Engineer: The target is a DUF1364 domain-containing protein from Microvirgula: MNKCVQCKEFNLKAAGSIARHGFGKCSGDHPGRYRSVELALVCARYIACDAETVAARAAWVAKLDGGRG

The starting minibinder is: GLLRRYRREMIRLLRRRPSPAARRAIALIDRLYAIVRRDPRAGGSPEGRRLKRELLRIVFFEQPALASGPAAERLQRLAAAFVERIDRLADAQ

This is the structural model for those sequences.
Amino acid sequence: MNKCVQCKEFNLKAAGSIARHGFGKCSGDHPGRYRSVELALVCARYIACDAETVAARAAWVAKLDGGRG
Amino acid sequence: GLLRRYRREMIRLLRRRPSPAARRAIALIDRLYAIVRRDPRAGGSPEGRRLKRELLRIVFFEQPALASGPAAERLQRLAAAFVERIDRLADAQ
């Protein structure tokens, strides 16, 4: 299994304001589709993203959890 | 207004395929609509944030129980538009 947030095809900016709710988009999906930052699956299109981008995504996601409180 | 139109159309789509997930989604839509209509700031409240996230989770991840094909895609777009509009109203305060 691989997490979509670690994939090169995942994009938080493409999700616009919905990203603040923990969703991004995948370039291989229909334009109206969203994927949770928590989604993990076996995906034939998975391509590992560079470590710096993955770290930036993880930091951003961590701030979403901190807002619950 | 836009929120009333989005709510009406989402409920119409959800009623085509009744299920526990559809009933939960309708309840979330109605509760969100009610609190935001009374107070636009409520969309940014702890309750408002919880309701938005739960609605999006149901619509984006439980879609096989809710709708299929073009109806599922439309429901997802409407839910995103509904939440985005609520966010804009709260941000404007």
């Amino acid at each position: 299994m691989n997490k979509c947030v670690q994939c090169k095809e995942f994009n938080l900016k493409a999700a616009g304001s919905i990203a603040r709710h923990g969703f991004g988009k995948c370039s291989g999906d229909h334009p109206g589709r969203y994927r949770s930052v928590e989604l993990a699956l076996v995906c034939a299109r998975y391509i590992a993203c560079d470590a710096e981008t993955v770290a930036a995504r993880a930091a951003w996601v961590a701030k979403l959890d901190g807002g619950r409180g | 207004g836009l929120l009333r139109r989005y709510r009406r159309e989402m409920i119409r789509l959800l009623r085509r395929r009744p299920s526990p997930a559809a009933r939960r989604a309708i309840a979330l839509i109605d509760r969100l609509y009610a609190i935001v209509r009374r107070d636009p700031r409520a969309g940014g409240s702890p309750e408002g944030r919880r309701l938005k996230r739960e609605l999006l989770r149901i619509v984006f991840f439980e879609q096989p129980a809710l709708a299929s094909g073009p109806a599922a895609e439309r429901l997802q777009r409407l839910a995103a538009a509904f939440v985005e509009r609520i966010d804009r109203l709260a941000d404007a305060q």

Analyst: Every structure and binding outcome here comes from prediction, and none is measured.

Engineer: In binder helix 5, E73 rests against target H30 and R77 grazes target G32. Does E73T+R77T leave predicted affinity intact?

Analyst: Yes, it is intact, and the starting design remains the reference. T73 only brushes H30 and T77 has no stable contact, so the original contacts probably contribute little.

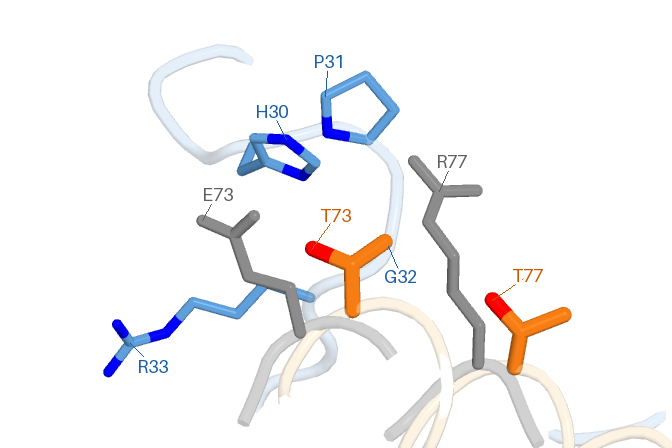
E73T+R77T near target H30 and G32, with old side chains gray, new ones orange and target residues blue. Dashes in these pictures mark polar contacts in a single prediction; the text goes by what most predictions agree on, which may be fewer bonds.

Engineer: R53 in binder helix 4 skims target R20, H21 and L64, while binder D91 in helix 5 forms a salt bridge with R20. Where does R53E+D91I land relative to the reference?

Analyst: Below it, with no reliably predicted binding arrangement. Either the charge reversal or the removal of the bridging acid could be responsible.

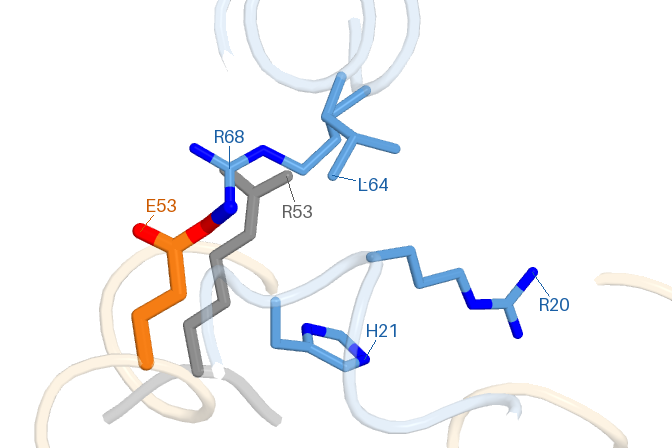
R53E with target R20, H21, L64 and R68.

Engineer: F60 in binder helix 4 lies against target F23 and Y34. Does F60H bind less or more avidly?

Analyst: Far more avidly in the prediction, so it becomes the reference. H60 nestles against target R33 and Y34, hydrogen-bonding to the Y34 backbone and, through its own backbone, to R33. A compact ring with polar nitrogens probably suits this loop's exposed backbone, to which a phenyl ring offers no hydrogen bond.

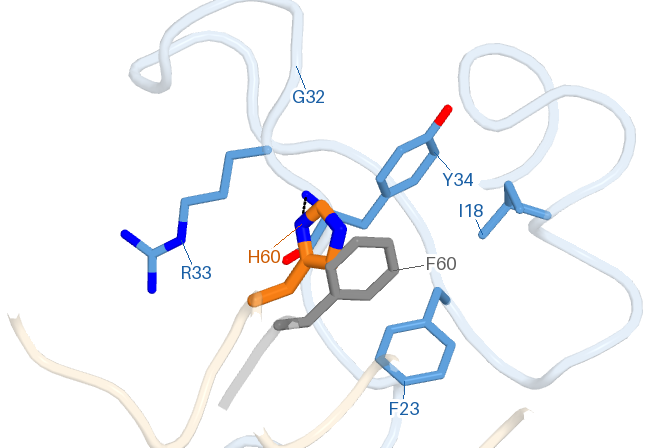
F60H with target F23, R33 and Y34.

Engineer: Also in binder helix 4, R49 grazes target R68 and G69, L56 sits against I18, H21 and F23, and R57 brushes F23. Is R49N+L56Y+R57L better, worse or equivalent?

Analyst: A much worse predicted binder, with no dependable placement. Tyrosine may crowd the patch that leucine fits, though the other mutations could also matter.

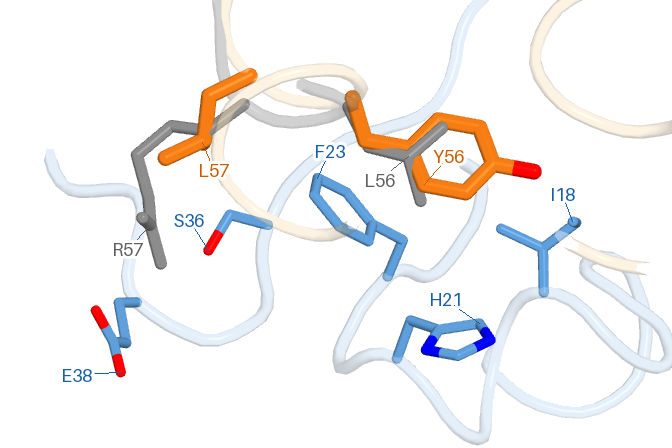
L56Y+R57L with target I18, H21 and F23.

Engineer: F61 in binder helix 4 leans on target L39. Does F61Y preserve affinity?

Analyst: Yes, predicted affinity holds, and the reference stays. Y61 leans on L39 too, and its hydroxyl apparently adds little.

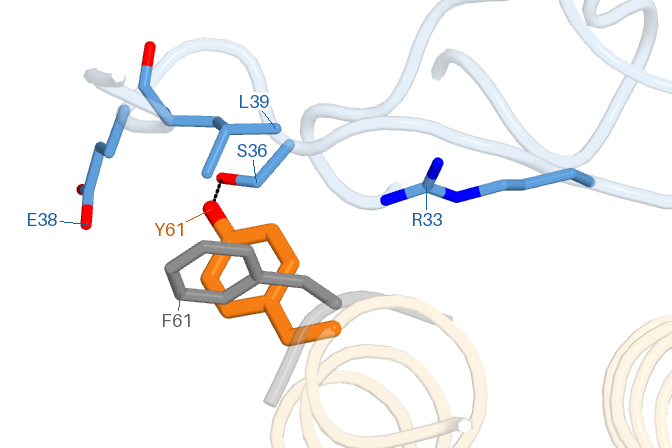
F61Y with target S36 and L39.

Engineer: Binder R77 now rests on target G32. Where does R77H land?

Analyst: On par in the prediction, so it isn't kept. H77 has no lasting target contact, again suggesting that this position is peripheral.

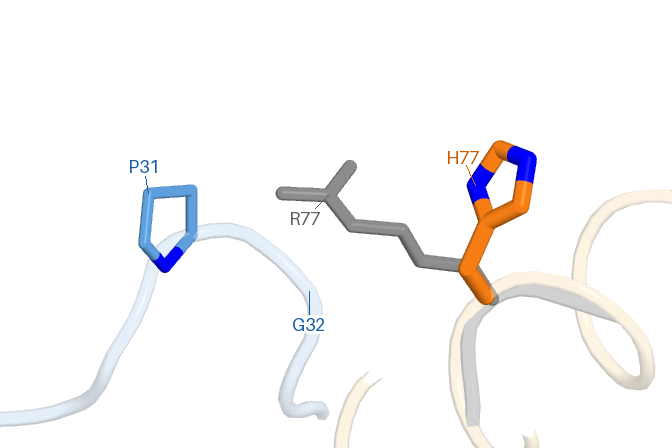
R77H with target P31 and G32.

Engineer: Binder F61 contacts target L39, and D87 in binder helix 5 lies against target R20 and hydrogen-bonds to H21. Is F61L+D87S less or more avid?

Analyst: Less avid, as modelled. L61 keeps the L39 contact, while S87 hydrogen-bonds to H21 and the target's G69 backbone but loses R20. Removing an acid beside that arginine may cost something, but F61L could share the blame.

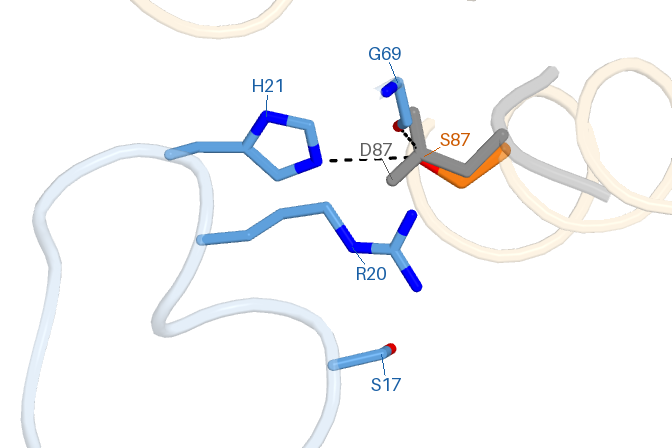
D87S with target R20, H21 and G69.

Engineer: Binder H60 both touches and hydrogen-bonds to target R33 and Y34. How do you rate H60Y?

Analyst: Far worse in predicted binding. Y60 lies against target F23 and Y34, as phenylalanine does, without histidine's hydrogen bonds. Binder E73 also loses target H30, and binder A80 loses I18. The larger ring probably cannot present a polar group where the loop needs it.

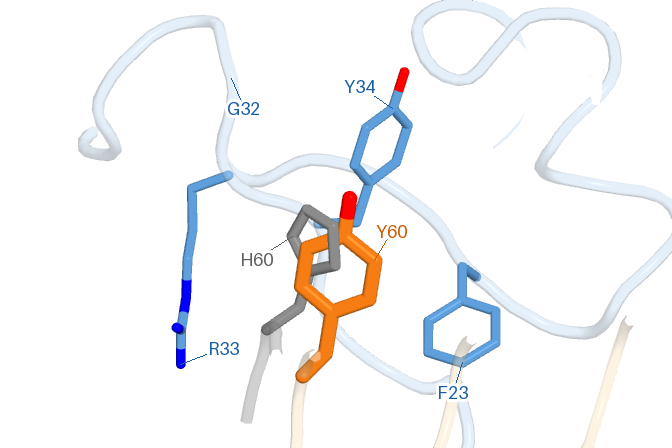
H60Y with target F23, R33 and Y34.

Engineer: K52 in binder helix 4 rests on target H21, and Q76 in helix 5 hydrogen-bonds to target H30. Does affinity survive K52Y+Q76H?

Analyst: No, predicted affinity drops sharply. Y52 still meets H21, and H76 keeps the hydrogen bond while pressing against target H30 and G32. Binder L56 loses H21, however, so added bulk may disturb the fit, though neither mutation is isolated.

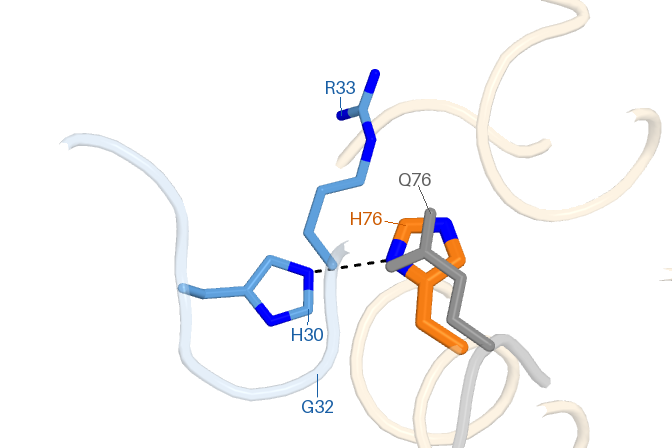
Q76H with target H30, G32 and R33.

Engineer: G44 in binder helix 3 grazes target G69, and binder R53 now sits against target H21. Where does G44T+R53D fall?

Analyst: Far below the reference, with no trustworthy predicted arrangement. As with R53E, an acid at 53 accompanies a decline, but replacing a flexible glycine could also strain the binder.

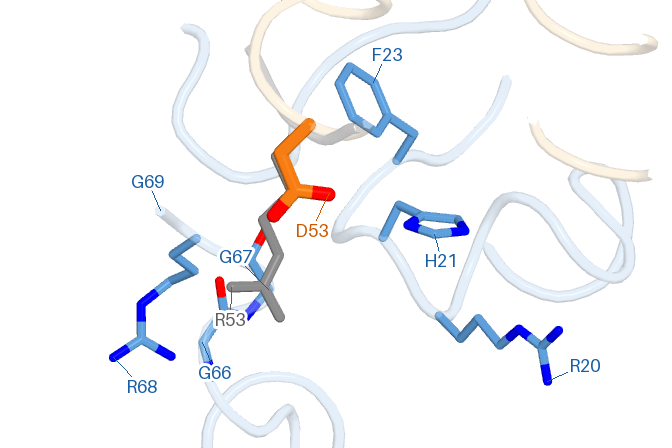
R53D with target R20, H21, F23 and R68.

Engineer: Back at binder H60, with its hydrogen bonds to target R33 and Y34, is H60K less or more avid?

Analyst: It is predicted to be far less avid, and its placement is uncertain. Lysine lacks the compact ring and would bring positive charge near R33, so polarity alone seems insufficient.

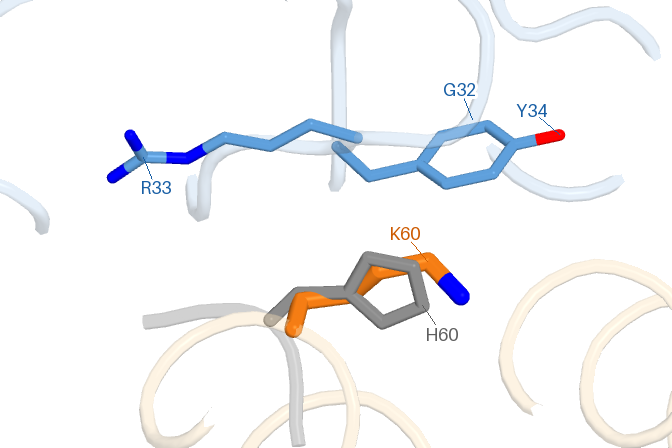
H60K with target G32, R33 and Y34.

Engineer: Binder Q76 hydrogen-bonds to target H30, and binder D91 pairs with target R20. Is Q76N+D91L better, worse or equivalent?

Analyst: Worse, by prediction. N76 keeps the hydrogen bond and sits against H30, while L91 hardly reaches R20. A new salt bridge from binder R49 to target D65 doesn't compensate. A hydrophobic residue may suit position 91 poorly, but the shortening at 76 could matter too.

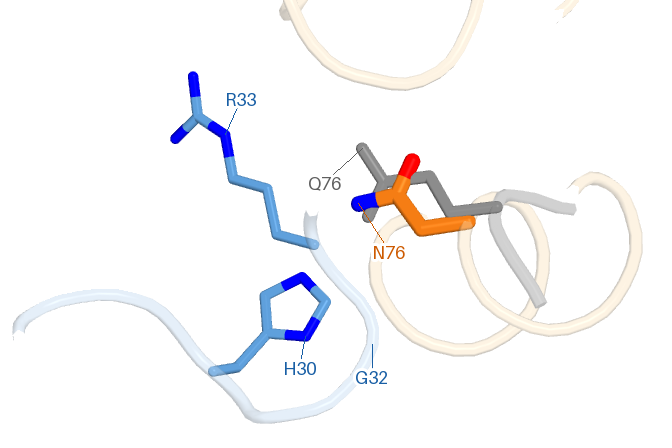
Q76N with target H30, G32 and R33.

Engineer: Binder D87 touches target R20 and hydrogen-bonds to H21. Does D87Q leave affinity intact?

Analyst: No, predicted affinity falls. Q87 keeps both partners and adds a hydrogen bond to the target's S17 backbone, and binder R49 pairs with target D65. But binder H60 loses its backbone bond to R33, and binder A80 and V83 lose I18 and H21, respectively. The longer, neutral side chain may shift how the binder sits.

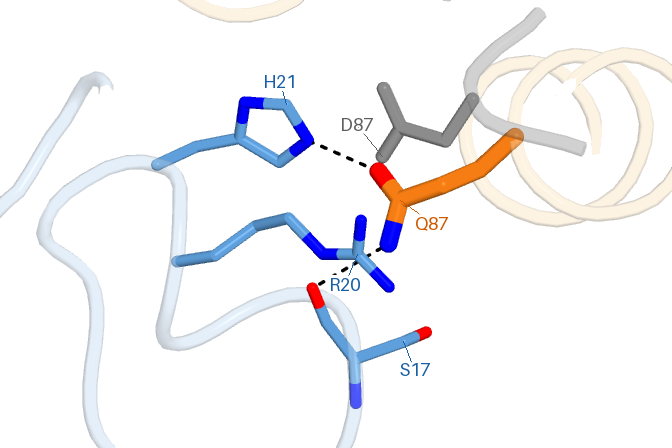
D87Q with target S17, R20 and H21.

Engineer: Binder F61 contacts target L39, binder E73 rests on target H30, and binder Q76 hydrogen-bonds to that same histidine. Where does F61E+E73R+Q76D land?

Analyst: Above the reference in predicted binding, so it takes over. E61 retains L39 and gains a hydrogen bond to the target's S36 backbone. R73 and D76 both lie against H30, with D76 keeping the hydrogen bond. Acids may complement this arginine-bearing loop, but no single mutation can be credited.

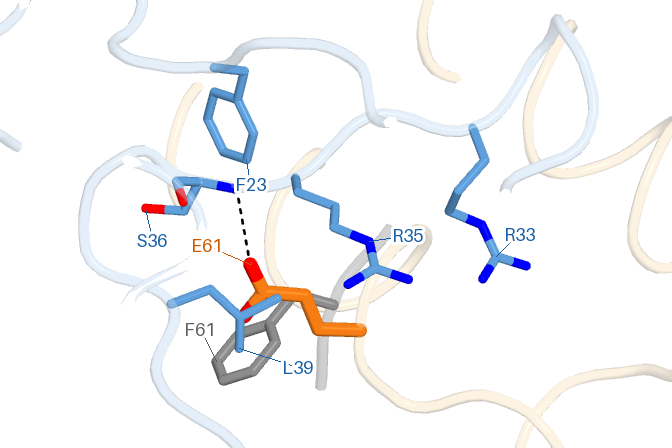
F61E with target R33, R35, S36 and L39.

Engineer: Binder R53 now touches target H21 and forms a salt bridge with D65, while Q63 in binder helix 4 grazes target R33. Is R53H+Q63L less or more avid?

Analyst: More avid in the prediction, making it the new reference. H53 settles against target F23, and L63 has no persistent contact. Binder E61 gains a further hydrogen bond to S36 and binder P64 meets R33, although H60 loses its backbone bond to R33. Ring contact with F23 may help, but so might an indirect effect of L63.

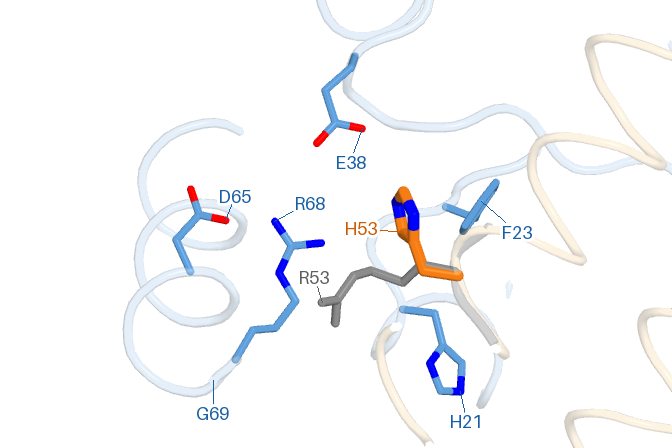
R53H with target H21, F23 and D65.

Engineer: Binder D91 still forms its salt bridge with target R20. How do you rate D91Q?

Analyst: Equivalent in predicted binding, so D91 stays. Q91 only skims R20, and binder D87 loses its contact there too. The bridge therefore seems dispensable here, and its loss alone may not explain the declines in the variants containing D91I or D91L.

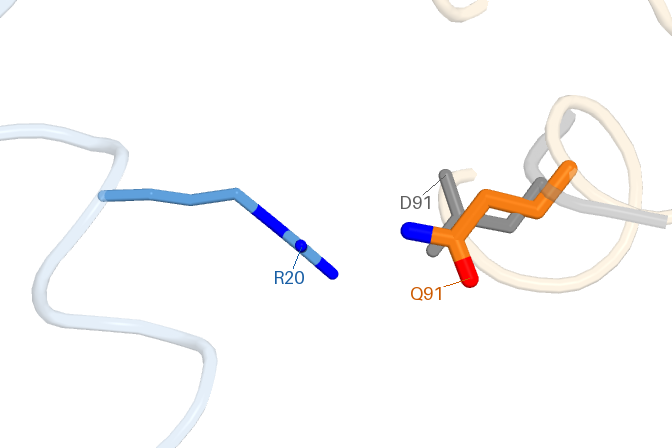
D91Q with target R20.

Engineer: Which design is best overall?

Analyst: The one carrying R53H+F60H+F61E+Q63L+E73R+Q76D, which has a confidently modelled interface and is predicted to bind far better than the start: GLLRRYRREMIRLLRRRPSPAARRAIALIDRLYAIVRRDPRAGGSPEGRRLKHELLRIVHEELPALASGPAARRLDRLAAAFVERIDRLADAQ

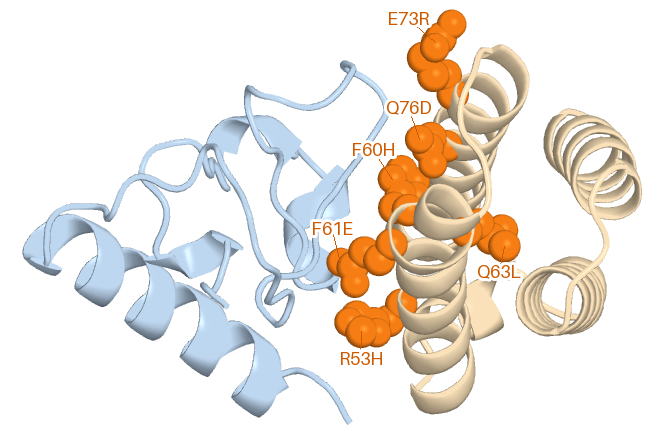
The final complex, with the target pale blue, the binder pale orange and side chains that differ from the start as orange spheres.

Engineer: What does this target want from a binder?

Analyst: The predictions favor helices 4 and 5 presenting a hydrophobic patch edged with well-placed polar groups. The clearest preference is histidine at binder position 60, hydrogen-bonding to the target's Y34 backbone. Phenylalanine, tyrosine and lysine all fare far worse. Aspartate at 87, beside target R20 and H21, is preferred to glutamine.

Binder L56, A80 and V83 supply the nonpolar contacts across target I18, H21, F23 and Y34, with K52 against H21 and E84 hydrogen-bonding to S17. In combination with other mutations, the predictions also favor H53 against target F23, E61 bonding to S36, and D76 bonding to H30 and forming a salt bridge with R33. Binder positions 73 and 77 look tolerant, and 91 accepts a neutral amide.

The predictions argue against acids at 53, tyrosine at 52 or 56, and hydrophobic residues at 91, though each warning rests on variants with several mutations. They favor added contacts only where the rest of the interface still fits.